Substitutions in a nanobody designed against a plasmid stabilization protein

The starting design is a nanobody (VHH) modelled against a plasmid stabilization protein from Candidatus Kaiserbacteria, with its CDR loops and part of its framework resting on a helical stretch of the target and the loops nearby. Every structure and binding outcome described here is a computational prediction, not a measurement.

Target sequence: MKLRLIPQATQDLHDIRAYLVPHSSSGAEHVRLAIESTIDLLALFPGIARNTDIEDVRVILVTSYPYLVYHRLTKKEVVVIHVRHSSRDFPTSSELERQ

Starting nanobody sequence: QVQLQESGGGLVQAGGSLRLSCAASERISSLEAVGWFRQGPGKEREFAAAINLRKDKTYYADSVKGRFTISRDNDKNTVYLQMNSLKPDDTAVYYCAARREDDSIVRFGGEYLDYWGQGTQVTVSS

Predicted starting complex, target first:
Amino acid sequence: MKLRLIPQATQDLHDIRAYLVPHSSSGAEHVRLAIESTIDLLALFPGIARNTDIEDVRVILVTSYPYLVYHRLTKKEVVVIHVRHSSRDFPTSSELERQ
Amino acid sequence: QVQLQESGGGLVQAGGSLRLSCAASERISSLEAVGWFRQGPGKEREFAAAINLRKDKTYYADSVKGRFTISRDNDKNTVYLQMNSLKPDDTAVYYCAARREDDSIVRFGGEYLDYWGQGTQVTVSS
């Protein structure tokens, strides 16, 4: 099972870290590990995620923290498109399809 | 094709413990992952716990973290789910599932290719 993050998803992770580190360095690390673990679990059992209203885009809630992982599946890969705080609005079609 | 058989379910009082077993038809060292999922009355099937057998890394749903422990025994070719401090909300049919390393994620037509057991009932009474 292969996992790939598009450039936007990588930027999302950097942005989350940049937001969290000034408030709590250890909290930022816990969130990073939780996101990583959720993505790992998604790659092992992709069926745990849910569909969204956008064709081929799926979502899963990060374990223990209020973050959502938006992704697509191919035959061989989980492609992570966005990672966002769950209190934010649902990404637009253009945001999910950029890349 | 992997065949899986769950055992260890039953009726238990709240606060009690059960250990579920998932026996595989092939060596578990040849699998990428094993997971436990559950479906309570009137609910959708949800993730409970999983182990990445290649990395020896474990994963837990928030609802079971600290109470459930997933483990493996290569000699017995079995993955276990130790369930402690059980609550009535833990009442469900528990399924084990496995993924082989080289299986495709999605078959033609969009269906996932995971192997599943038939399930074992866990009932927690007050």

Residues are numbered sequentially along each chain, not by an antibody scheme. The target presents a hydrophobic patch made of Leu41, Leu44, Phe45 and Ile48. The nanobody covers it with Glu32 and Ala33 of CDR1, Ala50, Asn52 and Tyr59 of CDR2, Arg99 of CDR3, and Phe37 and Phe47 of the framework. Further along CDR3, Ile105 and Tyr112 reach the target's Pro46 and Leu73. Among the polar contacts, the nanobody's Glu44 and Lys57 form salt bridges with target Arg50 and Asp40 respectively, while its Asp62 and Lys65 hydrogen-bond to target Ser64.

All substitutions are in the nanobody. Each mutant is made from, and compared with, the baseline, meaning the best design so far.

What does R99A, in CDR3, do to the starting design? Predicted binding is about the same, and the baseline stays. Arg99 lies against target Met1 and Leu44, whereas alanine touches target Phe45. Other CDR3 contacts also go, including the backbone hydrogen bond from Ile105 to target Lys75. The long, charged side chain appears dispensable in this setting.

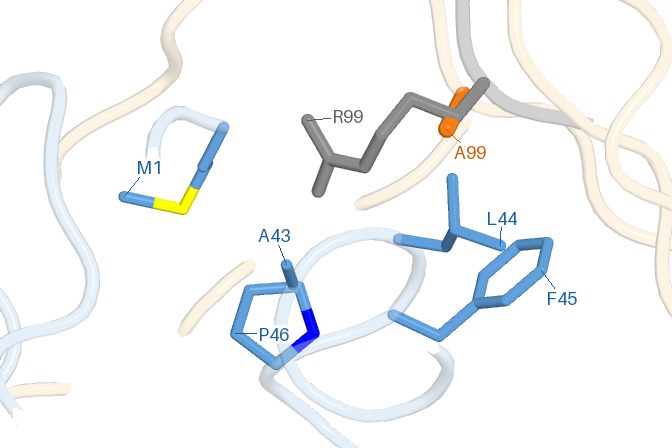
R99A near target Met1, Leu44 and Phe45, with the old side chain in gray, the new one in orange and target residues in blue. Dashes in these pictures mark polar contacts in a single prediction; the discussion ignores those that don't recur across predictions.

How does Y59D+A97T, changing CDR2 and CDR3 together, compare? This mutant is predicted to bind far more weakly and is dropped. Tyr59 spreads across Ser37, Asp40, Leu41 and Leu44 of the target helix, but aspartate only grazes Ser37. Thr97 meets target Phe45 more closely than alanine does, and hydrogen bonds to the target backbone appear elsewhere. Replacing a broad ring with a negative charge near target Asp40 is the likely cost, although the pair does not isolate it.

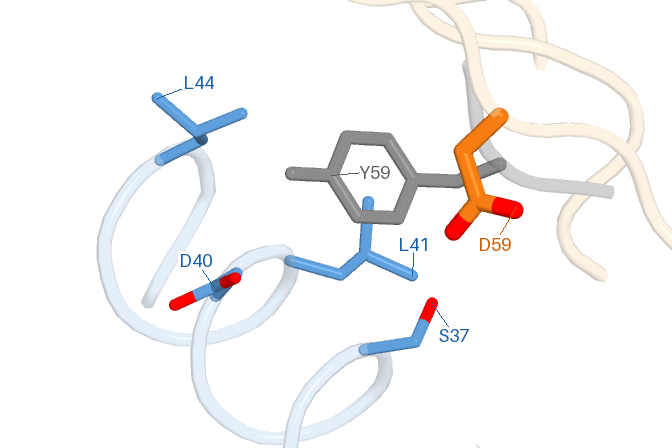
Y59D beside target Ser37, Asp40, Leu41 and Leu44.

What happens when K57N removes a positive charge from CDR2? The mutant is predicted to bind about as tightly as the baseline, which is retained. The salt bridge to target Asp40 gives way to a glancing contact, while the nanobody's Phe47 gains contact with target Ile48. Surface salt bridges often contribute little because water solvates the separated charges well, and that may apply here.

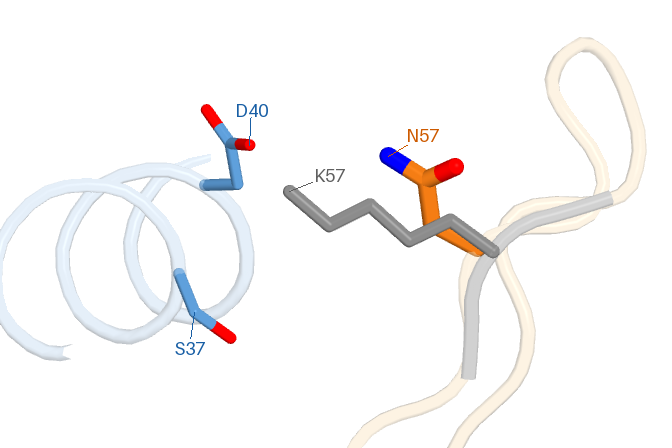
K57N with target Ser37 and Asp40.

And when S104D adds a negative charge to CDR3? The nanobody is predicted to bind more tightly, and this mutant becomes the baseline. Serine hardly reaches target Lys75, but aspartate lies against both Lys75 and Lys76 and forms a salt bridge with the latter. An acidic side chain plausibly suits this target loop because the adjacent lysines concentrate positive charge.

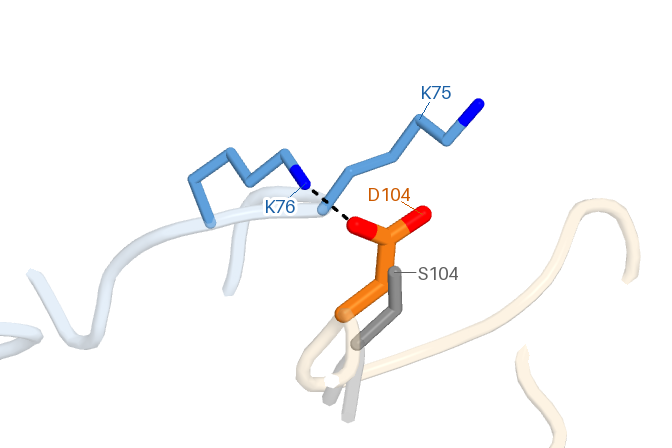
S104D with target Lys75 and Lys76.

What comes of V34I+Y112K, in CDR1 and CDR3? Modelled binding is essentially unchanged, and neither substitution is kept. Residue 34 only brushes target Phe45, as either valine or isoleucine. Tyr112 covers target Pro46, Gly47 and Leu73 and hydrogen-bonds to Arg58, whereas lysine finds no lasting partner. The nanobody's Val106 gains contact with target Leu73, but the contacts do not fully explain why losing the ring costs so little.

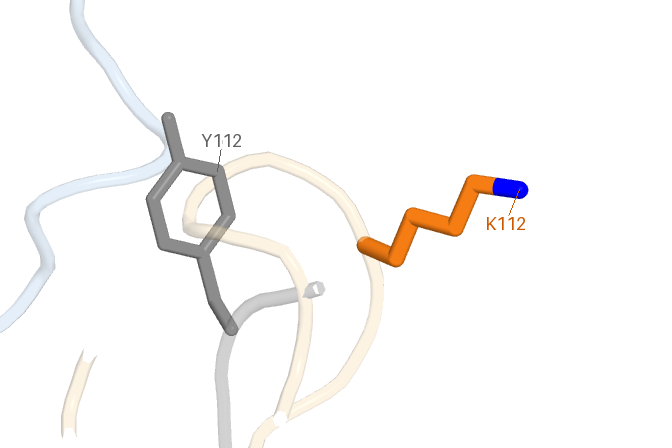
Y112K, with the old binder laid onto the new pose and no target residue near enough to draw.

How does the much longer side chain of A97R fare at the base of CDR3? It makes no clear difference to predicted binding and is not adopted. Alanine scarcely meets target Phe45, while arginine rests against it. The added contact may be offset by the cost of putting a charge beside a hydrophobic patch.

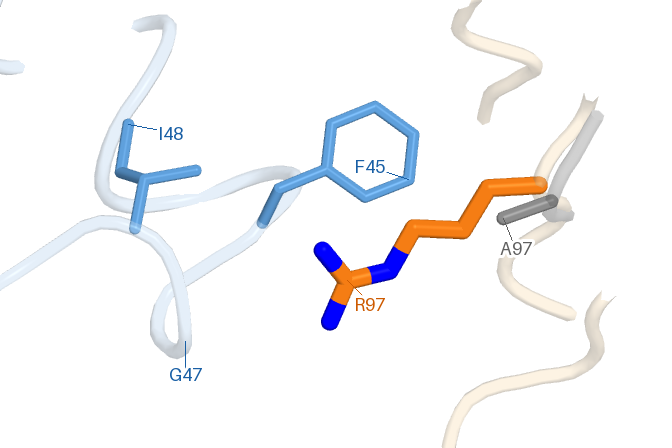
A97R with target Phe45, Gly47 and Ile48.

What is the effect of G35W in CDR1? This mutant is predicted to bind far more weakly, so glycine stays. Gly35 sits just within reach of target Phe45, and with tryptophan there the complex has no reliable modelled arrangement from which to read contacts. The likeliest inference is that the large ring has no room and disturbs either the interface or the nanobody's own packing.

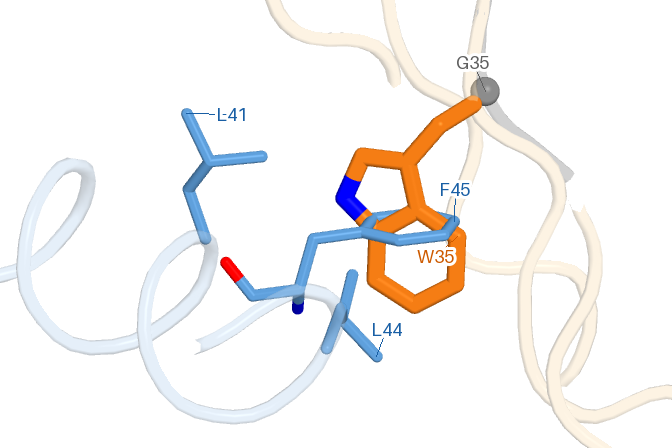
G35W laid onto the earlier design's pose, with target Leu41, Leu44 and Phe45.

What follows when Y112F takes a hydroxyl off CDR3? The mutant is predicted to bind more tightly, and Y112F joins S104D in the baseline. Phenylalanine keeps the ring's contacts with target Pro46, Gly47 and Leu73 and gives up the hydrogen bond to Arg58. That bond therefore seems unnecessary. A plain ring may suit this largely nonpolar surface, though no new contact accounts for the gain.

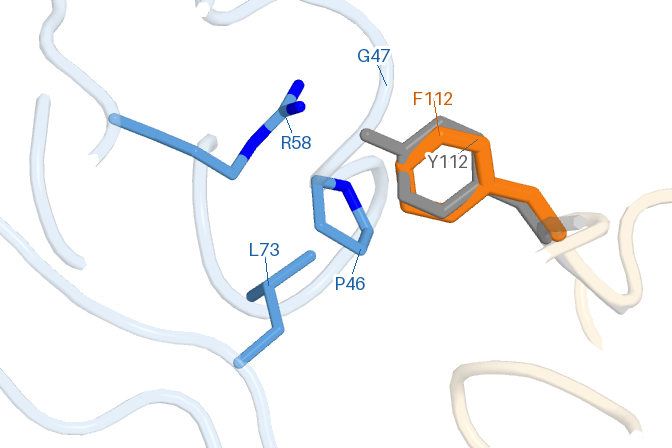
Y112F with target Pro46, Gly47, Arg58 and Leu73.

Where does A33G+D104P, in CDR1 and CDR3, leave the design? Predicted binding is level with the baseline, which stands. Without its methyl group, residue 33 nearly loses touch with target Leu44 and Phae45. Proline at 104 still meets target Lys75 but cannot make the salt bridges that aspartate now forms with Lys75 and Lys76. A new bridge from the nanobody's Lys55 to target Asp40 may compensate in part, but the contacts give no firm explanation.

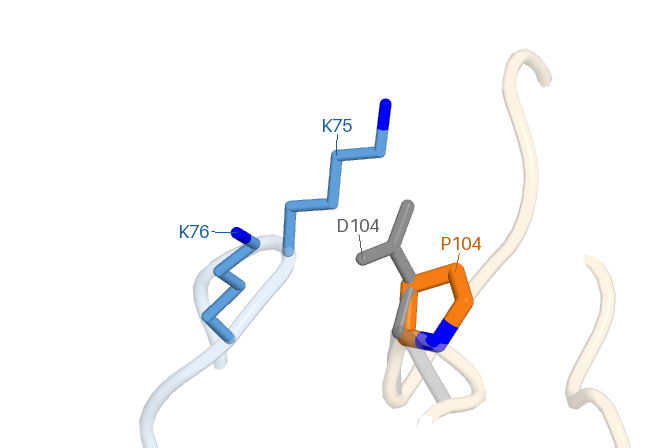
D104P with target Lys75 and Lys76.

How does an aromatic ring in CDR3, from R99Y, affect the complex? The nanobody is predicted to bind far more weakly, and the substitution is discarded. In this baseline Arg99 touches target Met1 and Leu44 and also hydrogen-bonds to the Leu44 backbone. Tyrosine stays against Leu44 but bonds to the Met1 backbone instead, and the nanobody's Asp104 loses its packing against the target lysines and its salt bridge to Lys75. Since alanine is tolerated in the starting design, the trouble may be a rigid, bulky ring displacing CDR3.

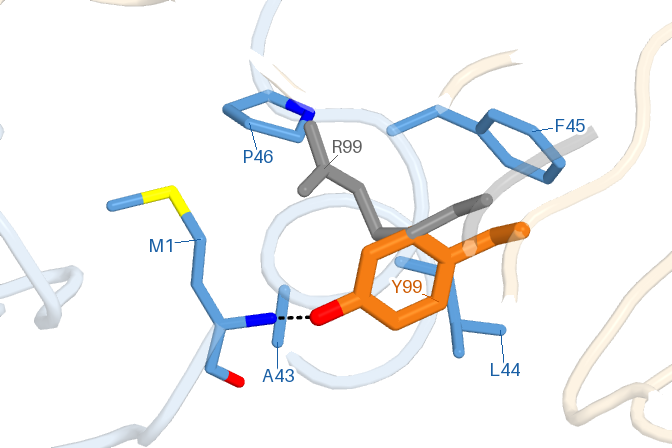
R99Y with target Met1, Ala43, Leu44, Phe45 and Pro46.

What about Y59I+I105M, which places aliphatic side chains in CDR2 and CDR3? Far weaker binding is predicted, and the baseline is unchanged. Ile59 retains target Asp40 and Leu41 but misses Ser37 and Leu44. Met105 trades target Met1 and Leu73 for Ala43 and Val78, keeping its backbone hydrogen bond to Lys75. Contacts also disappear elsewhere, including that of the nanobody's Ala50 with target Phe45. Both mutants lacking Tyr59 fare badly, which suggests that its ring matters, but each carries a second substitution.

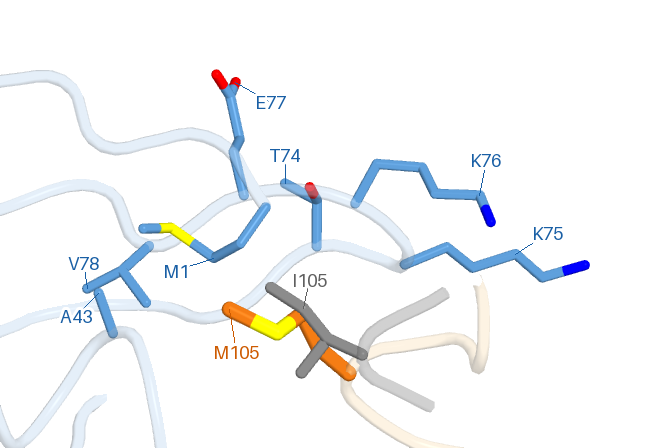
I105M with target Met1, Ala43 and Thr74 through Val78.

What does R99L, a branched hydrophobic replacement in CDR3, bring? The mutant is predicted to bind more weakly, so arginine remains. Leucine touches target Leu44 but loses the hydrogen bond to its backbone and the contact with Met1, and the nanobody's Ile105 comes away from target Pro46. Taken with alanine and tyrosine, this suggests that position 99 accepts a small or a slender, flexible side chain more readily than a branched or aromatic one, although alanine is compared on an earlier baseline.

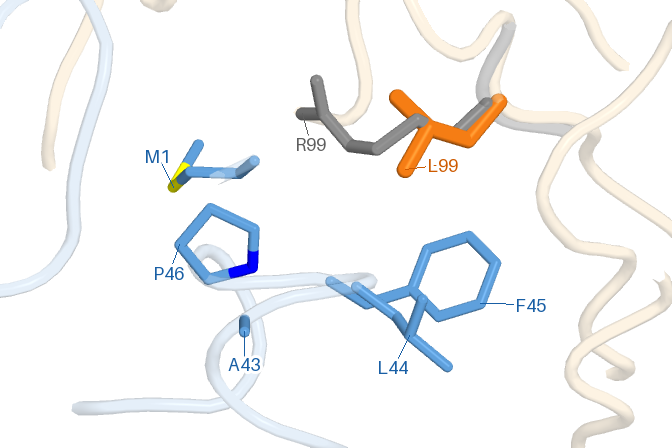
R99L with target Met1, Ala43, Leu44, Phe45 and Pro46.

How does the CDR3 pair I105L+D114V turn out? It is predicted to bind more tightly, and both substitutions enter the baseline. Leu105 gives up target Met1 and Leu73 and gains Lys2, while holding on to Pro46, Lys76, Glu77 and the backbone hydrogen bond with Lys75. Val114 settles against target Phe45, which aspartate only skims, and the nanobody's Arg99 now reaches that ring too, despite coming near the like charge of target Lys2. Exchanging a carboxylate for a nonpolar group beside Phe45 is a plausible benefit, but neither substitution can be credited alone.

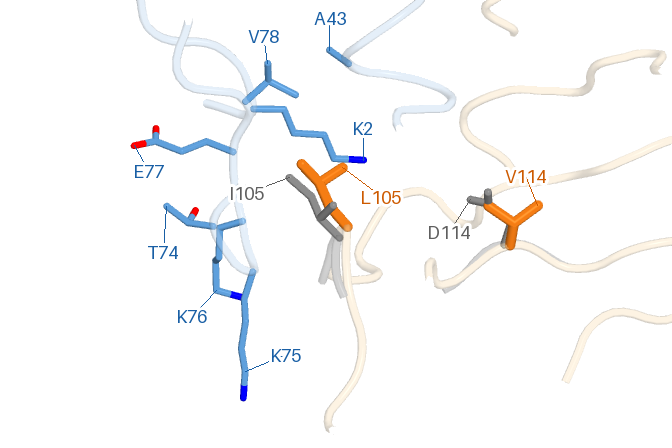
I105L+D114V with target Lys2, Ala43 and Thr74 through Val78.

What happens when E32L swaps an acid for a nonpolar residue in CDR1? Expected binding hardly moves, and glutamate is kept. In this baseline Glu32 touches target Leu44 and forms a salt bridge with Lys2, while leucine keeps only Leu44. The nanobody's Arg99 leaves Leu44 and hydrogen-bonds to the backbone of target Ala43. These exchanges seem roughly to cancel.

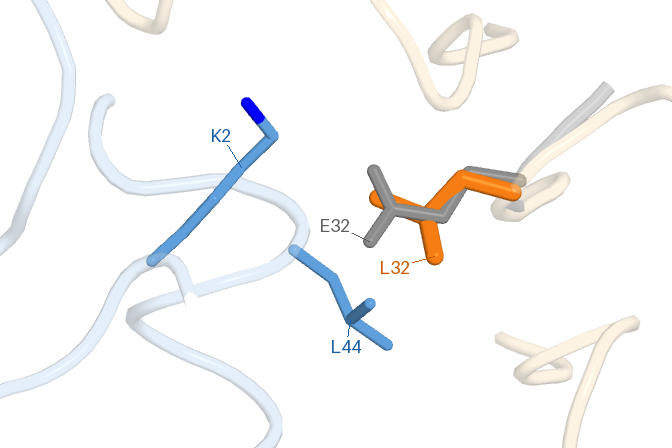
E32L with target Lys2 and Leu44.

What does F112Y do by returning the hydroxyl to CDR3? The mutant is predicted to bind about equally well, and Phe112 stays. Tyrosine regains the hydrogen bond to target Arg58, a residue that phenylalanine now rests against, and both rings cover target Pro46, Gly47 and Leu73. The earlier advantage of phenylalanine does not show here, so it may depend on the surrounding sequence.

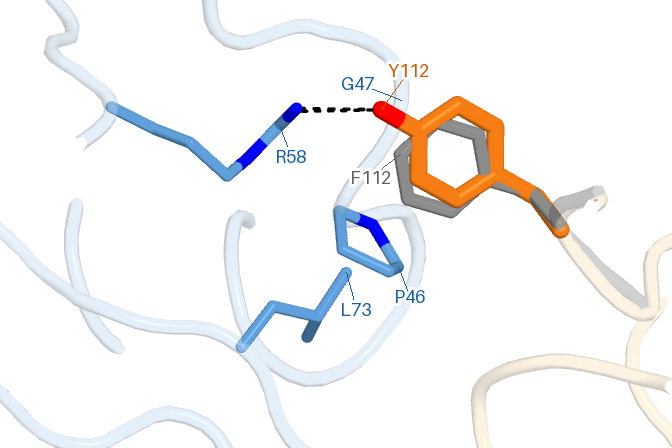
F112Y with target Pro46, Gly47, Arg58 and Leu73.

How does the design respond to K57T in CDR2? Predicted binding holds steady, and so does the baseline. Threonine loses the salt bridge to target Asp40 and makes no consistent contact in its place. This agrees with K57N and strengthens the inference that the bridge contributes little.

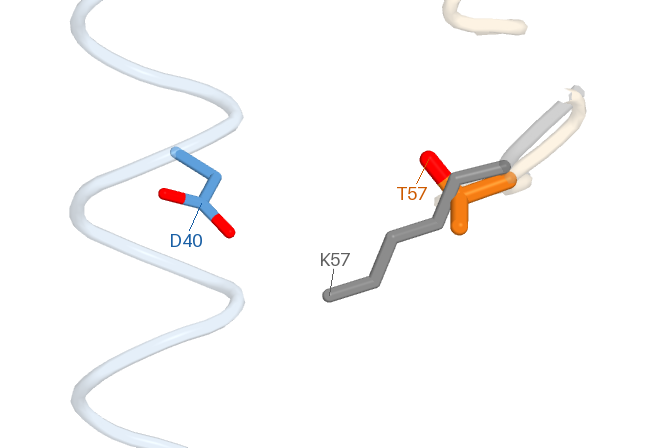
K57T with target Asp40.

What does the extra bulk of A98L do near the start of CDR3? Computed binding is much the same, and the substitution is not carried forward. Alanine and leucine alike make only marginal contact with target Phae45, so the added atoms probably point away from the interface.

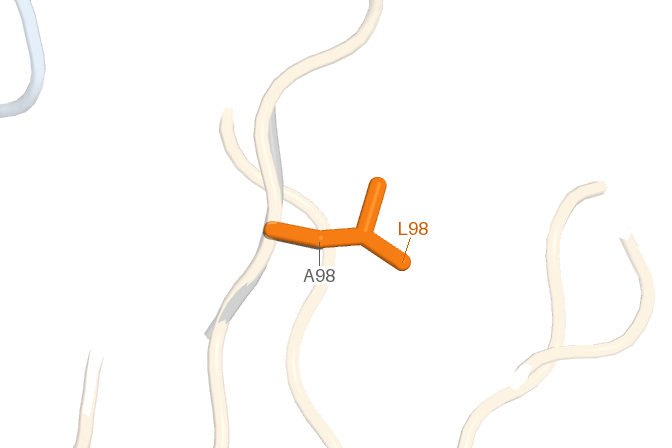
A98L, with no target residue close enough to be drawn.

How does V106T, a polar substitution of similar shape in CDR3, compare? It is predicted to bind neither more tightly nor more weakly to any clear degree, and valine stays. In this baseline Val106 only grazes target Leu73, Thr74 and Lys75, and threonine grazes the last two. With so little contact, polarity here seems to matter little.

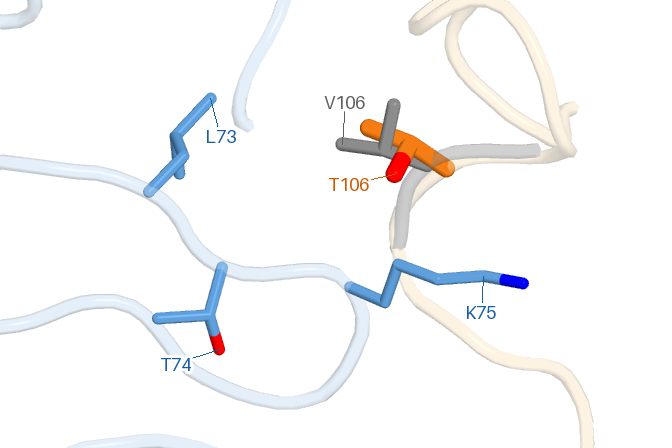
V106T with target Leu73, Thr74 and Lys75.

What results when D103E lengthens an acidic side chain in CDR3? No appreciable change in binding is predicted, and the baseline is retained. Both aspartate and glutamate sit at the limit of contact with target Lys2, and the extra reach produces no salt bridge.

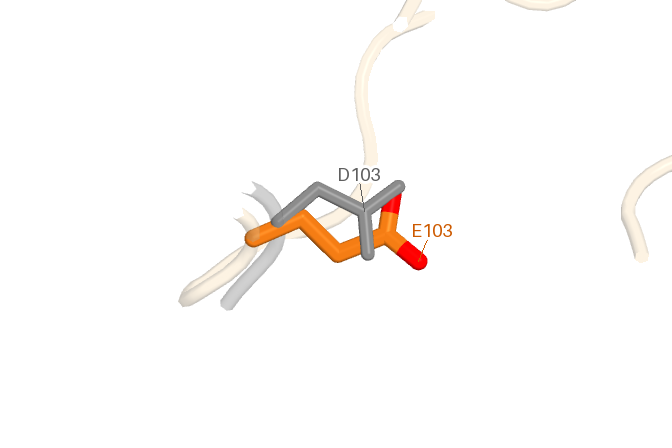
D103E, with no target residue within drawing distance.

The best design overall is S104D+I105L+Y112F+D114V, with every substitution in CDR3. It is predicted to bind far more tightly than the starting nanobody, and its interface is modelled with confidence.

Final nanobody sequence: QVQLQESGGGLVQAGGSLRLSCAASERISSLEAVGWFRQGPGKEREFAAAINLRKDKTYYADSVKGRFTISRDNDKNTVYLQMNSLKPDDTAVYYCAARREDDDLVRFGGEFLVYWGQGTQVTVSS

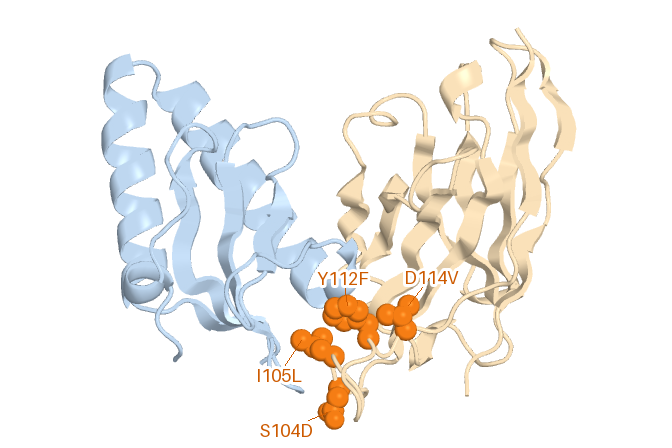
The whole final complex, with the target in pale blue, the binder in pale orange and the side chains that differ from the start as orange spheres.

Against this target, the predictions favor a binder that covers the patch of Leu41, Leu44, Phe45 and Ile48 with closely fitting, mostly nonpolar side chains. In the nanobody these are aromatic rings at 37, 47 and 59, small residues at 33 and 50, and valine at 114. Toward the target's Pro46 and its lysine-bearing loop, they favor an acid at nanobody position 104, leucine at 105 (tested only together with Val114) and phenylalanine or tyrosine at 112, although paired substitutions suggest that neither the acid nor that ring is indispensable.

Nanobody positions 32, 57, 97, 98, 103 and 106 tolerate the single substitutions tried without predicted gain, so making or breaking a contact is not enough to forecast an outcome. The changes the predictions warn against are a bulky residue in place of the nanobody's Gly35, tyrosine or leucine in place of its Arg99 and, on the evidence of double mutants, removing the Tyr59 ring from the target helix.